Pairing a minibinder with an exposed strand

How can a small protein satisfy the backbone hydrogen bonds of an exposed strand while also covering the aromatic side chains beside it? That is the problem posed by this site on a metallo-beta-lactamase domain-containing protein from Planctobacterium marinum. All structures and binding verdicts here are computed, not measured.

Target: MGDKWVSSYLVKTSEGLIVIDTLEYPWSQWIASNISGLGFDITDITLILITHGHSDHASGAGWLQVQSGAEVLMTIESHKVLNQWLQKADNASVPLPQNIKYLQDNDVIKRGDTTMKVISTPGHTDGAISIALDVFDNNTPYRALIFGGVGTNFQSLALAKFYQESVLKLRRLHEQRPFDVNLANHPHRAQLFARKQHKSGTNPYIDRTGFGEFLKQIENMGKLKFRELNQKAKIGESQ

Starting binder: MIRSKEVEISGRRFRLFYNPDKRAPAIVTREADNIEQFFFLRADDFGKDAGPELYRFVKKKIPDLSDEDARRLADELLRLV

Structure prediction before any mutation:
């Protein structure tokens, strides 16, 4: 049994909604229910964005596309991963996404007042991406990252190398223009709204130190996984 | 059909959902003004004893909640079940 808890993101723009990851089919139907509960219509979704091709993030895309009329965007590698899952006999009835627009590194996606930048961060899967965007707290913008695949449960030395390269890439992007908000792990900003001490020149919602610690965490995870797989390769060569 | 409520726990607001037809709970947190995160517990994994599953779900997905606040939130979600 894999992880039975799954998440997706809803981005509200001036020109419609963006869904990032779709849950596993048929549970993608809950995105529609939750959107309605928030006071939106499912046809307000104009874009479905897939961070990686694992079924628990991607296999709801076809159904959600039919219900919303939205464009579906993913990398070609993520589409291959999804297709491998869809071709199994038990999954033959799952609706396929149609007319997929393929994403590449550094692509810019615009919807109304929202701009998202695609950052290729393979490792967890081939073709995994992260998404950079501005998020707002009382009209103050903060730079956020949605990291599309934290786990190191792959068995490929090539993916382990990609994971390490992806972490280095994110560190350089952070050095050039820092991220304030880590949406891959929940930012620890609870309680700050209720009992803040006002301090001139500070913004209590900026957690750049927390993003730096996240980068250290995933760097260590990637190094550990690479060492594990490299040791397995050496044992296989000596046998 | 869908049961929902808003709760406030230690100054944080949460939206809780439950669809009894699908036996599927959800928590929606506002990460910022323009972005919501949806947490789902998949119904095919949702066992007969929902209390411990909901507590583990809350602690895993919102790890910065204290144990007491996570228990309170899970209890509120269970009341929708």
């Amino acid at each position: 049994m894999g992880d039975k808890w799954v998440s997706s993101y809803l981005v509200k723009t001036s020109e419609g909604l963006i869904v990032i990851d779709t849950l596993e089919y048929p549970w993608s139907q809950w995105i529609a229910s939750n959107i309605s509960g928030l006071g939106f219509d499912i046809t307000d979704i104009t874009l479905i964005l897939i961070t990686h091709g694992h079924s628990d993030h991607a296999s709801g895309a076809g159904w959600l596309q039919v219900q919303s009329g939205a464009e579906v965007l993913m990398t070609i590698e993520s589409h291959k991963v999804l297709n491998q899952w869809l071709q199994k006999a038990d999954n033959a009835s799952v609706p396929l996404p149609q007319n997929i627009k393929y994403l590449q590194d550094n692509d810019v996606i615009k919807r109304g007042d929202t701009t998202m930048k695609v950052i290729s961060t393979p490792g967890h899967t081939d073709g995994a991406i992260s998404i950079a965007l501005d998020v707002f707290d009382n009209n103050t913008p903060y730079r956020a990252l949605i990291f599309g695949g934290v786990g190191t449960n792959f068995q490929s030395l090539a993916l382990a190398k990609f994971y390490q390269e992806s972490v280095l890439k994110l560190r350089r992007l952070h050095e050039q223009r820092p991220f304030d908000v880590n949406l891959a792990n929940h930012p620890h900003r609870a309680q700050l709204f209720a009992r803040k001490q006002h301090k001139s020149g500070t913004n209590p919602y900026i957690d750049r130190t927390g993003f730096g610690e996240f980068l250290k965490q995933i760097e260590n995870m990637g190094k550990l996984k690479f060492r594990e797989l490299n040791q397995k390769a050496k044992i296989g060569e000596s046998q | 059909m869908i049961r929902s409520k808003e709760v406030e726990i230690s100054g944080r607001r949460f939206r809780l959902f439950y669809n009894p037809d699908k036996r599927a709970p959800a928590i929606v947190t506002r990460e910022a003004d323009n972005i919501e995160q949806f947490f789902f517990l998949r119904a095919d994994d949702f066992g007969k004893d929902a209390g411990p599953e909901l507590y583990r779900f809350v602690k895993k997905k919102i790890p910065d909640l204290s144990d007491e606040d996570a228990r309170r939130l899970a209890d509120e979600l269970l009341r929708l079940v």

Changed residues always belong to the binder, and the residues they touch belong to the target. Each candidate is built from, and compared with, the best design so far.

1. What follows from proline in place of Phe38, phenylalanine in place of Asp44 and isoleucine in place of Phe57? Phe38 pairs backbones with target Ser8, Phe57 touches Trp5, and Asp44 has no steady partner. Prediction: affinity decreases sharply, and no reliable pose emerges. Proline lacks a backbone NH, so it may break the strand pairing.

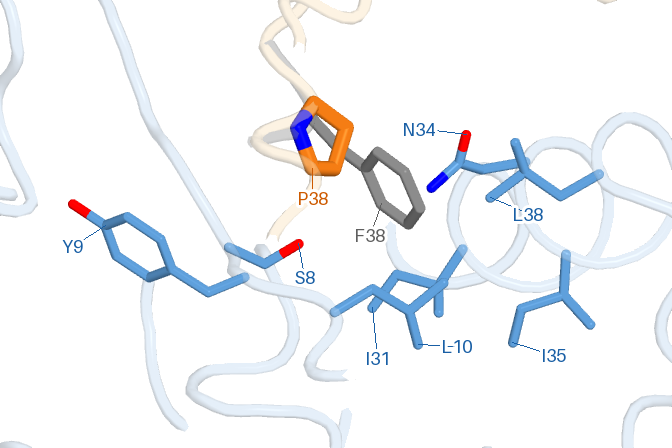
Proline in place of Phe38 near target Ser8 and Asn34, with the old side chain gray, the new one orange and target residues blue. Here and below, any dashes link polar atoms that lie close in one sampled model; some don't hold up in repeat predictions, and the text doesn't count them.

2. How does the binder fare with glutamine in place of both Asn19 and Asp33, and aspartate in place of Glu31? Asn19 touches target Trp30, Glu31 hydrogen-bonds to His186, and Asp33 pairs backbones with Phe136. Prediction: it ranks worse, with an uncertain pose. Altered side-chain lengths may misalign polar contacts.

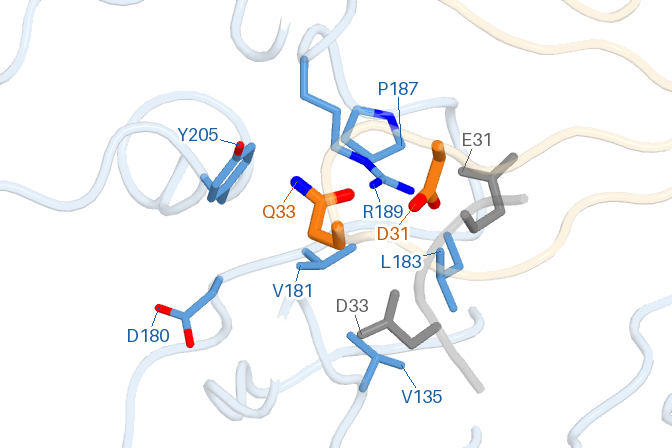
Aspartate in place of Glu31 and glutamine in place of Asp33, overlaid on the earlier pose near target Val135 and Leu183.

3. What about glutamine in place of Glu31, leucine in place of Asp33 and alanine in place of Phe40? The two acids meet target His186 and Phe136 respectively, while Phe40 covers Leu23 and Trp30. Prediction: the modelled interaction gets weaker and cannot be placed reliably. Losing the ring's nonpolar surface is one possible cause.

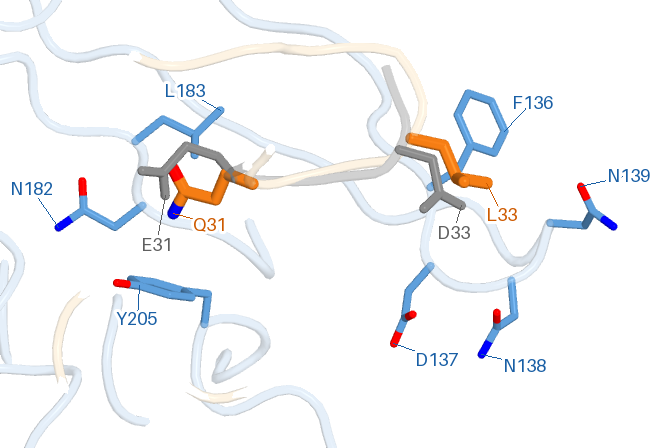
Leucine in place of Asp33 and glutamine in place of Glu31, near target Phe136 and Leu183.

4. Does the site suit leucine in place of Phe17, asparagine in place of Glu31 and histidine in place of Asp33? The old residues touch target Asn34, Leu183 and Phe136 respectively. Prediction: the candidate scores below the start, without a dependable pose. Three weaker candidates now share changes at 31 and 33, but none isolates either.

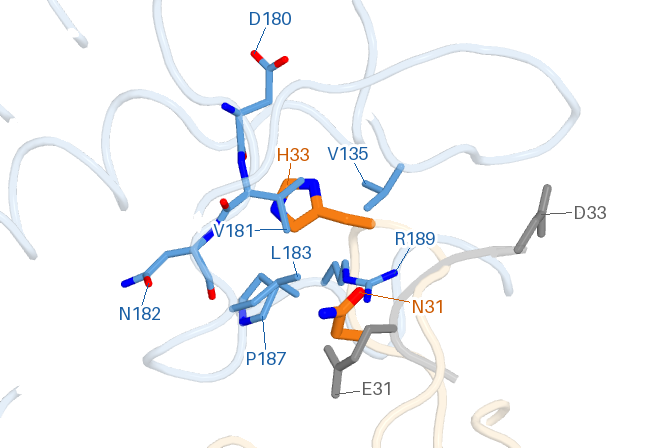
Histidine in place of Asp33 and asparagine in place of Glu31, overlaid on the earlier pose near target Val135 and Leu183.

5. What does methionine in place of Lys61 do? This helix lysine lies against target Trp5 and hydrogen-bonds to its backbone. Prediction: affinity increases, and the change is carried forward. Methionine gives up the hydrogen bond but keeps the packing, and binder Ile35 gains contact with Val135. An uncharged chain probably costs less to bury against the indole.

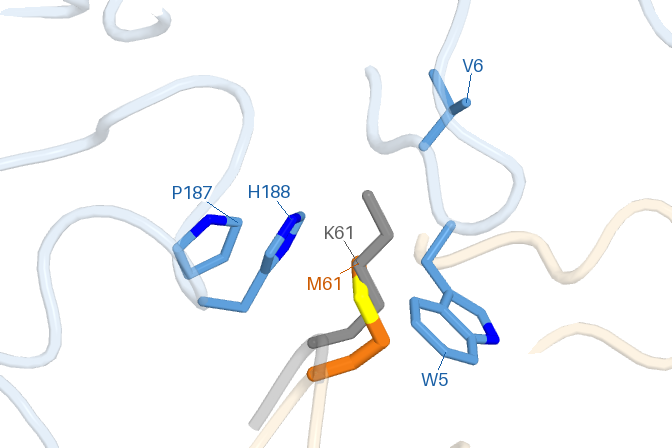
Methionine in place of Lys61, near target Trp5 and His188.

6. What happens with threonine in place of Asn34, aspartate in place of Ile35 and phenylalanine in place of Leu41? Binder Asn34 hydrogen-bonds to the backbone of target Lys12, Asp134 and Phe136. Ile35 touches Tyr9, Val11 and Val135, and Leu41 touches Lys4 and Trp5. Prediction: the combination is highly damaging and leaves the pose unresolved. A charge in Ile35's nonpolar niche is a likely contributor.

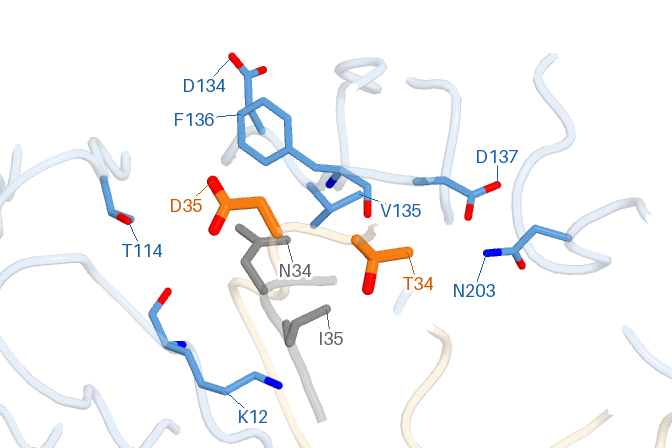
Aspartate in place of Ile35 and threonine in place of Asn34, overlaid on the earlier pose near target Lys12 and Val135.

7. How does tyrosine in place of Phe38 compare? The ring currently meets target Leu10, Ile31, Asn34 and Leu38. Prediction: it is tolerated, and the best design so far stands. Tyrosine keeps the Ser8 backbone pairing and touches Leu10 and Asn34, but its hydroxyl finds no partner, apparently adding little.

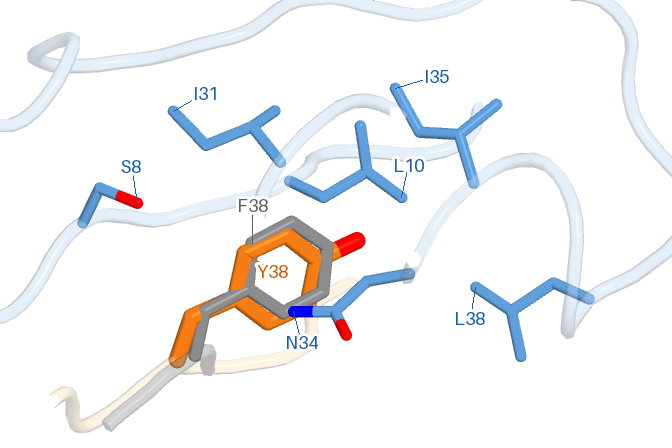
Tyrosine in place of Phe38, near target Leu10, Ile31 and Asn34.

8. What comes of methionine in place of Arg15, alanine in place of Val28 and aspartate in place of Lys60? Arg15 hydrogen-bonds to the backbone of target Gly37, Val28 touches Asn34 and Leu38, and Lys60 touches Trp5 and His188. Prediction: the candidate ranks far worse, with no trustworthy pose. Lost packing may matter, as may a new acid near target Asp3.

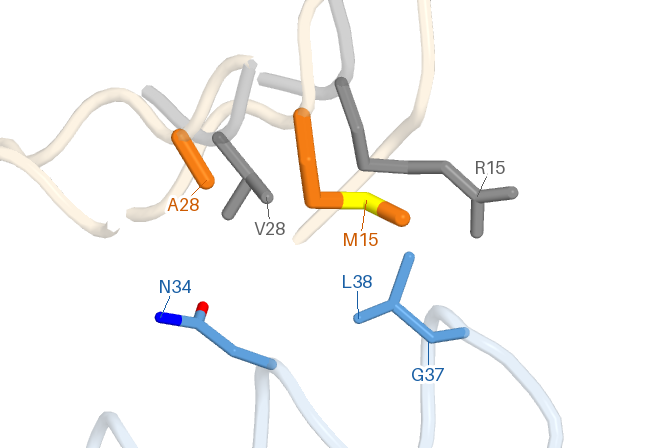
Methionine in place of Arg15 and alanine in place of Val28, near target Asn34, Gly37 and Leu38.

9. What is the effect of tyrosine in place of both Ala24 and Asn34, with methionine in place of Glu31? Ala24 touches target Trp30, Glu31 touches Leu183 and Tyr205, and binder Asn34 bonds to the Asp134 and Phe136 backbone. Prediction: affinity decreases. Tyr24 adds Trp27 and Met31 reaches Pro187, but binder positions 33 and 34 both lose their hydrogen bonds to Phe136, which may outweigh the gains.

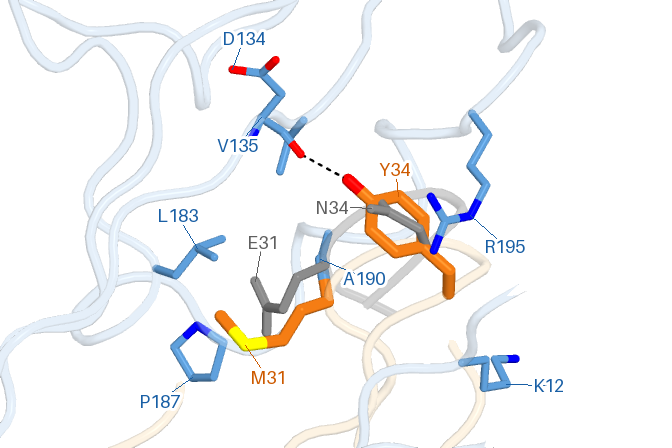
Tyrosine in place of Asn34 and methionine in place of Glu31, near target Lys12, Asp134 and Leu183.

10. Does asparagine in place of Asp33 matter? The aspartate packs against target Phe136 and Asp137, putting two negative charges close together. Prediction: the modelled interaction gets weaker. The hydrogen bonds survive and the repulsion goes, but so do that packing and binder Ile35's contact with Val135. The loop's fit may count for more than its charge.

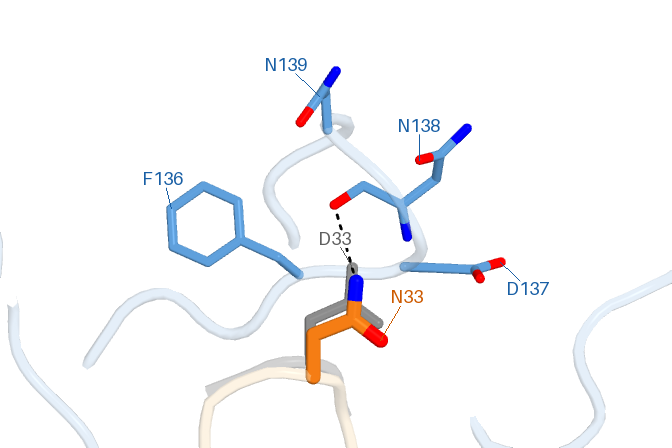
Asparagine in place of Asp33, near target Phe136, Asp137 and Asn138.

11. What about aspartate in place of Glu36? The glutamate pairs backbones with target Leu10, forms a salt bridge with Lys12 and touches Leu38. Prediction: the two rank about equally, so glutamate stays. The shorter acid loses Leu38 but keeps the pairing and salt bridge, which seems sufficient.

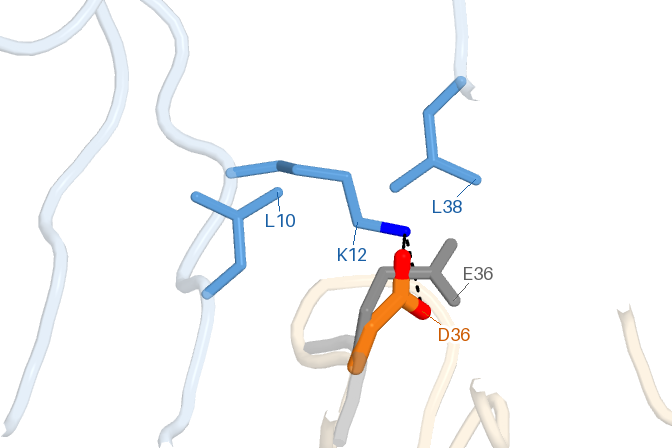
Aspartate in place of Glu36, near target Leu10, Lys12 and Leu38.

12. How do glutamine in place of Arg15, lysine in place of Glu36 and glutamate in place of Gln37 fare? Arg15 bonds to target Gly37, Glu36 to Lys12, and Gln37 to Ser7 and Tyr9. Prediction: together they are damaging. The pose moves, and the bonds to Gly37, Lys12 and Ser7 disappear. Charge reversal beside Lys12 plausibly contributes.

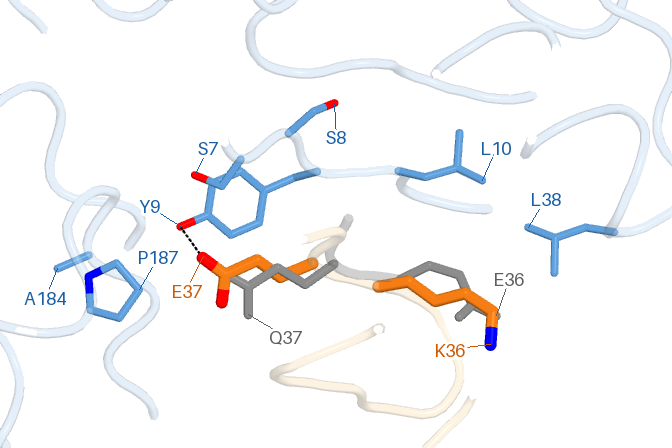
Glutamate in place of Gln37 and lysine in place of Glu36, near target Ser7, Tyr9 and Leu10.

13. What results from methionine in place of Phe38, lysine in place of Leu41 and leucine in place of Phe57? Phe38 lies between the target's strand and helix, touching Leu10 and Ile31, while the other two touch Trp5. Prediction: the modelled interaction gets stronger, and all three are carried forward. Met38 reaches Trp30, Lys41 hydrogen-bonds to the Gly2 backbone, and Leu57 still touches Trp5. Methionine's flexibility may help it fit against the helix.

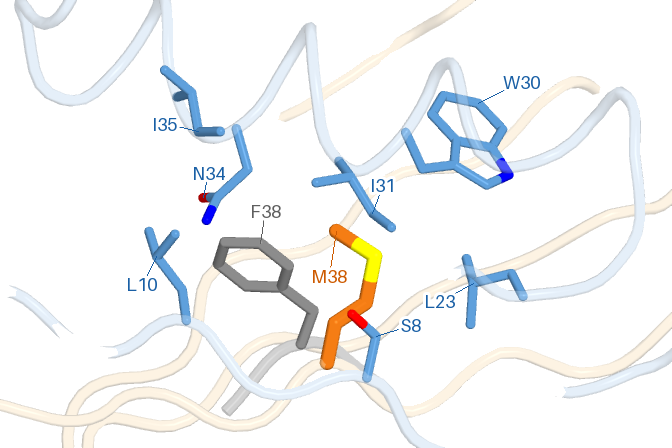
Methionine in place of Phe38, near target Trp30, Ile31 and Asn34.

14. What does arginine in place of Ala32 bring? The alanine rests against target Val135. Prediction: this scores below the best design so far. Arginine still touches Val135, so the contacts offer no clear explanation, though a large charged group may be awkward on this nonpolar patch.

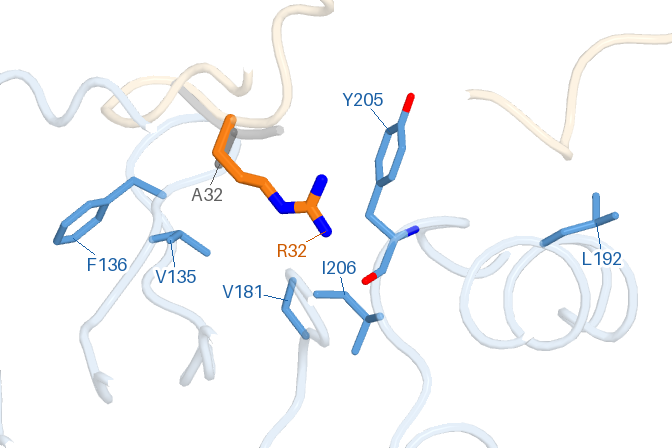
Arginine in place of Ala32, near target Val135 and Tyr205.

15. What if phenylalanine returns in place of Met38? The methionine touches target Trp30, Ile31 and Asn34. Prediction: affinity decreases greatly. The ring keeps the Ser8 pairing but misses Trp30 and Ile31. This single change suggests that methionine's packing matters in this version of the binder.

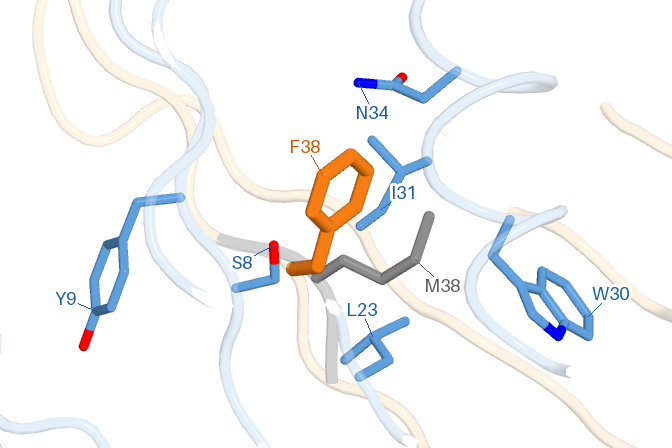
Phenylalanine in place of Met38, near target Ser8, Trp30 and Ile31.

16. What follows from methionine in place of Phe17, proline in place of Glu36 and isoleucine in place of Leu54? Phe17 covers target Trp30, Ser33 and Asn34, Glu36 pairs backbones with Leu10, and Leu54 has no steady partner. Prediction: the candidate ranks far worse, and its placement is uncertain. Proline in the pairing strand is again a suspect, though not isolated.

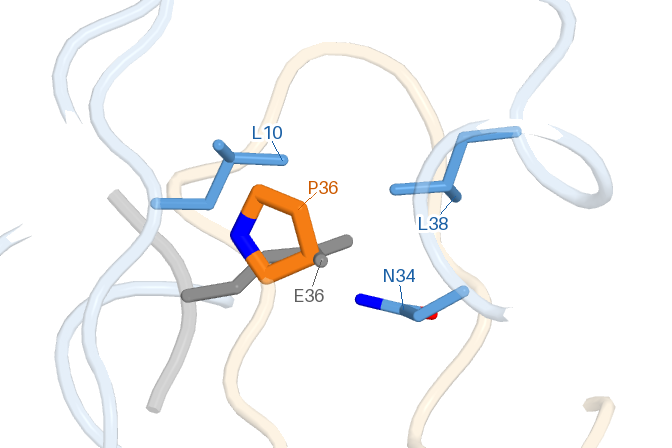
Proline in place of Glu36, near target Leu10, Asn34 and Leu38.

17. How about methionine in place of Tyr18 and asparagine in place of both Phe39 and Asp45? Phe39 packs against target Trp5, while Tyr18 only grazes Trp30 and Asp45 brushes Gly2. Prediction: the set is advantageous and is carried forward. Asn39 keeps Trp5 and adds a hydrogen bond to Ser7, whereas Met18 and Asn45 make little or no contact. The new bond may explain the gain, but it is not tested alone.

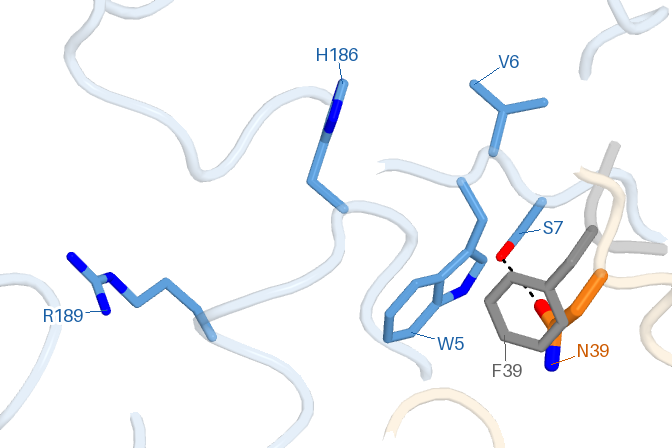
Asparagine in place of Phe39, near target Trp5 and Ser7.

18. What comes of aspartate in place of Glu8, phenylalanine in place of Met38 and proline in place of Arg42? Glu8 has no steady partner, Met38 touches target Trp30, Ile31 and Asn34, and Arg42 forms a salt bridge with Glu24. Prediction: affinity is essentially unchanged, and the changes are not kept. The salt bridge goes, but unlike in candidate 15 the ring reaches Trp30. Phenylalanine's cost evidently depends on its surroundings.

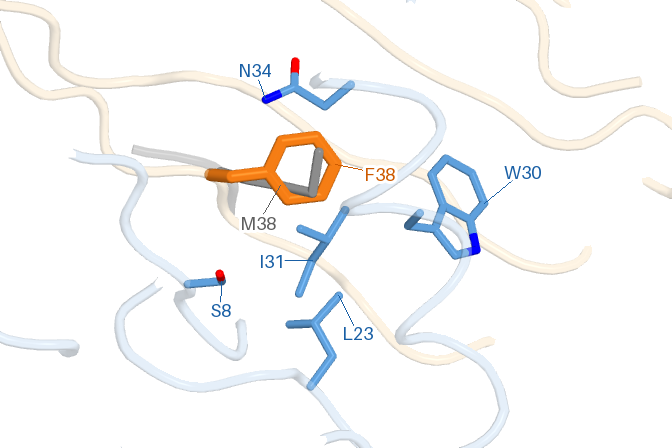
Phenylalanine in place of Met38, near target Leu23, Trp30 and Asn34.

Candidate 17 is the best overall, ranking far above the start with a confidently predicted interface. It carries Met18, Met38, Asn39, Lys41, Asn45, Leu57 and Met61.

Final binder: MIRSKEVEISGRRFRLFMNPDKRAPAIVTREADNIEQMNFKRADNFGKDAGPELYRLVKKMIPDLSDEDARRLADELLRLV

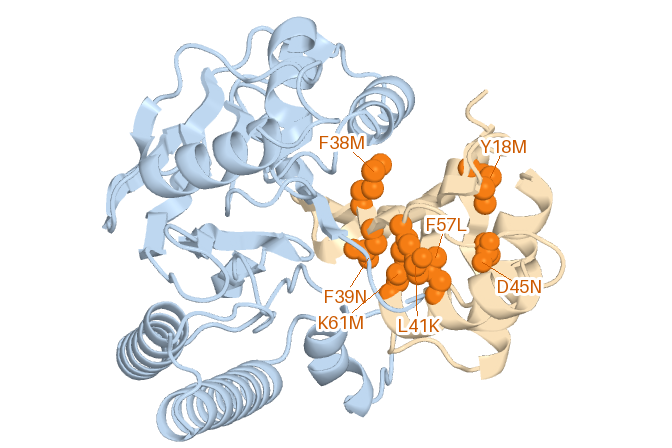
The final complex, with the target pale blue, the binder pale orange and side chains that differ from the start as orange spheres.

The predictions favor a binder whose residues 34, 36, 38 and 40 pair backbones with target Lys12, Leu10, Ser8 and Val6. Nonpolar side chains accompany that pairing: binder Ile35 against Tyr9 and Val11, Phe17 and Phe40 against Trp30, and Met61 against Trp5. At binder position 38 they favor methionine, though a ring that reaches Trp30 can serve.

On the polar side, they favor keeping binder Asp33 and Asn34 along the target backbone around Phe136, an acid of either length at 36, and probably Asn39 facing target Ser7. They disfavor arginine at 32 and asparagine at 33. On the weaker evidence of combined changes, they also disfavor proline in the pairing strand, aspartate at 35, lysine at 36 and alanine at 40.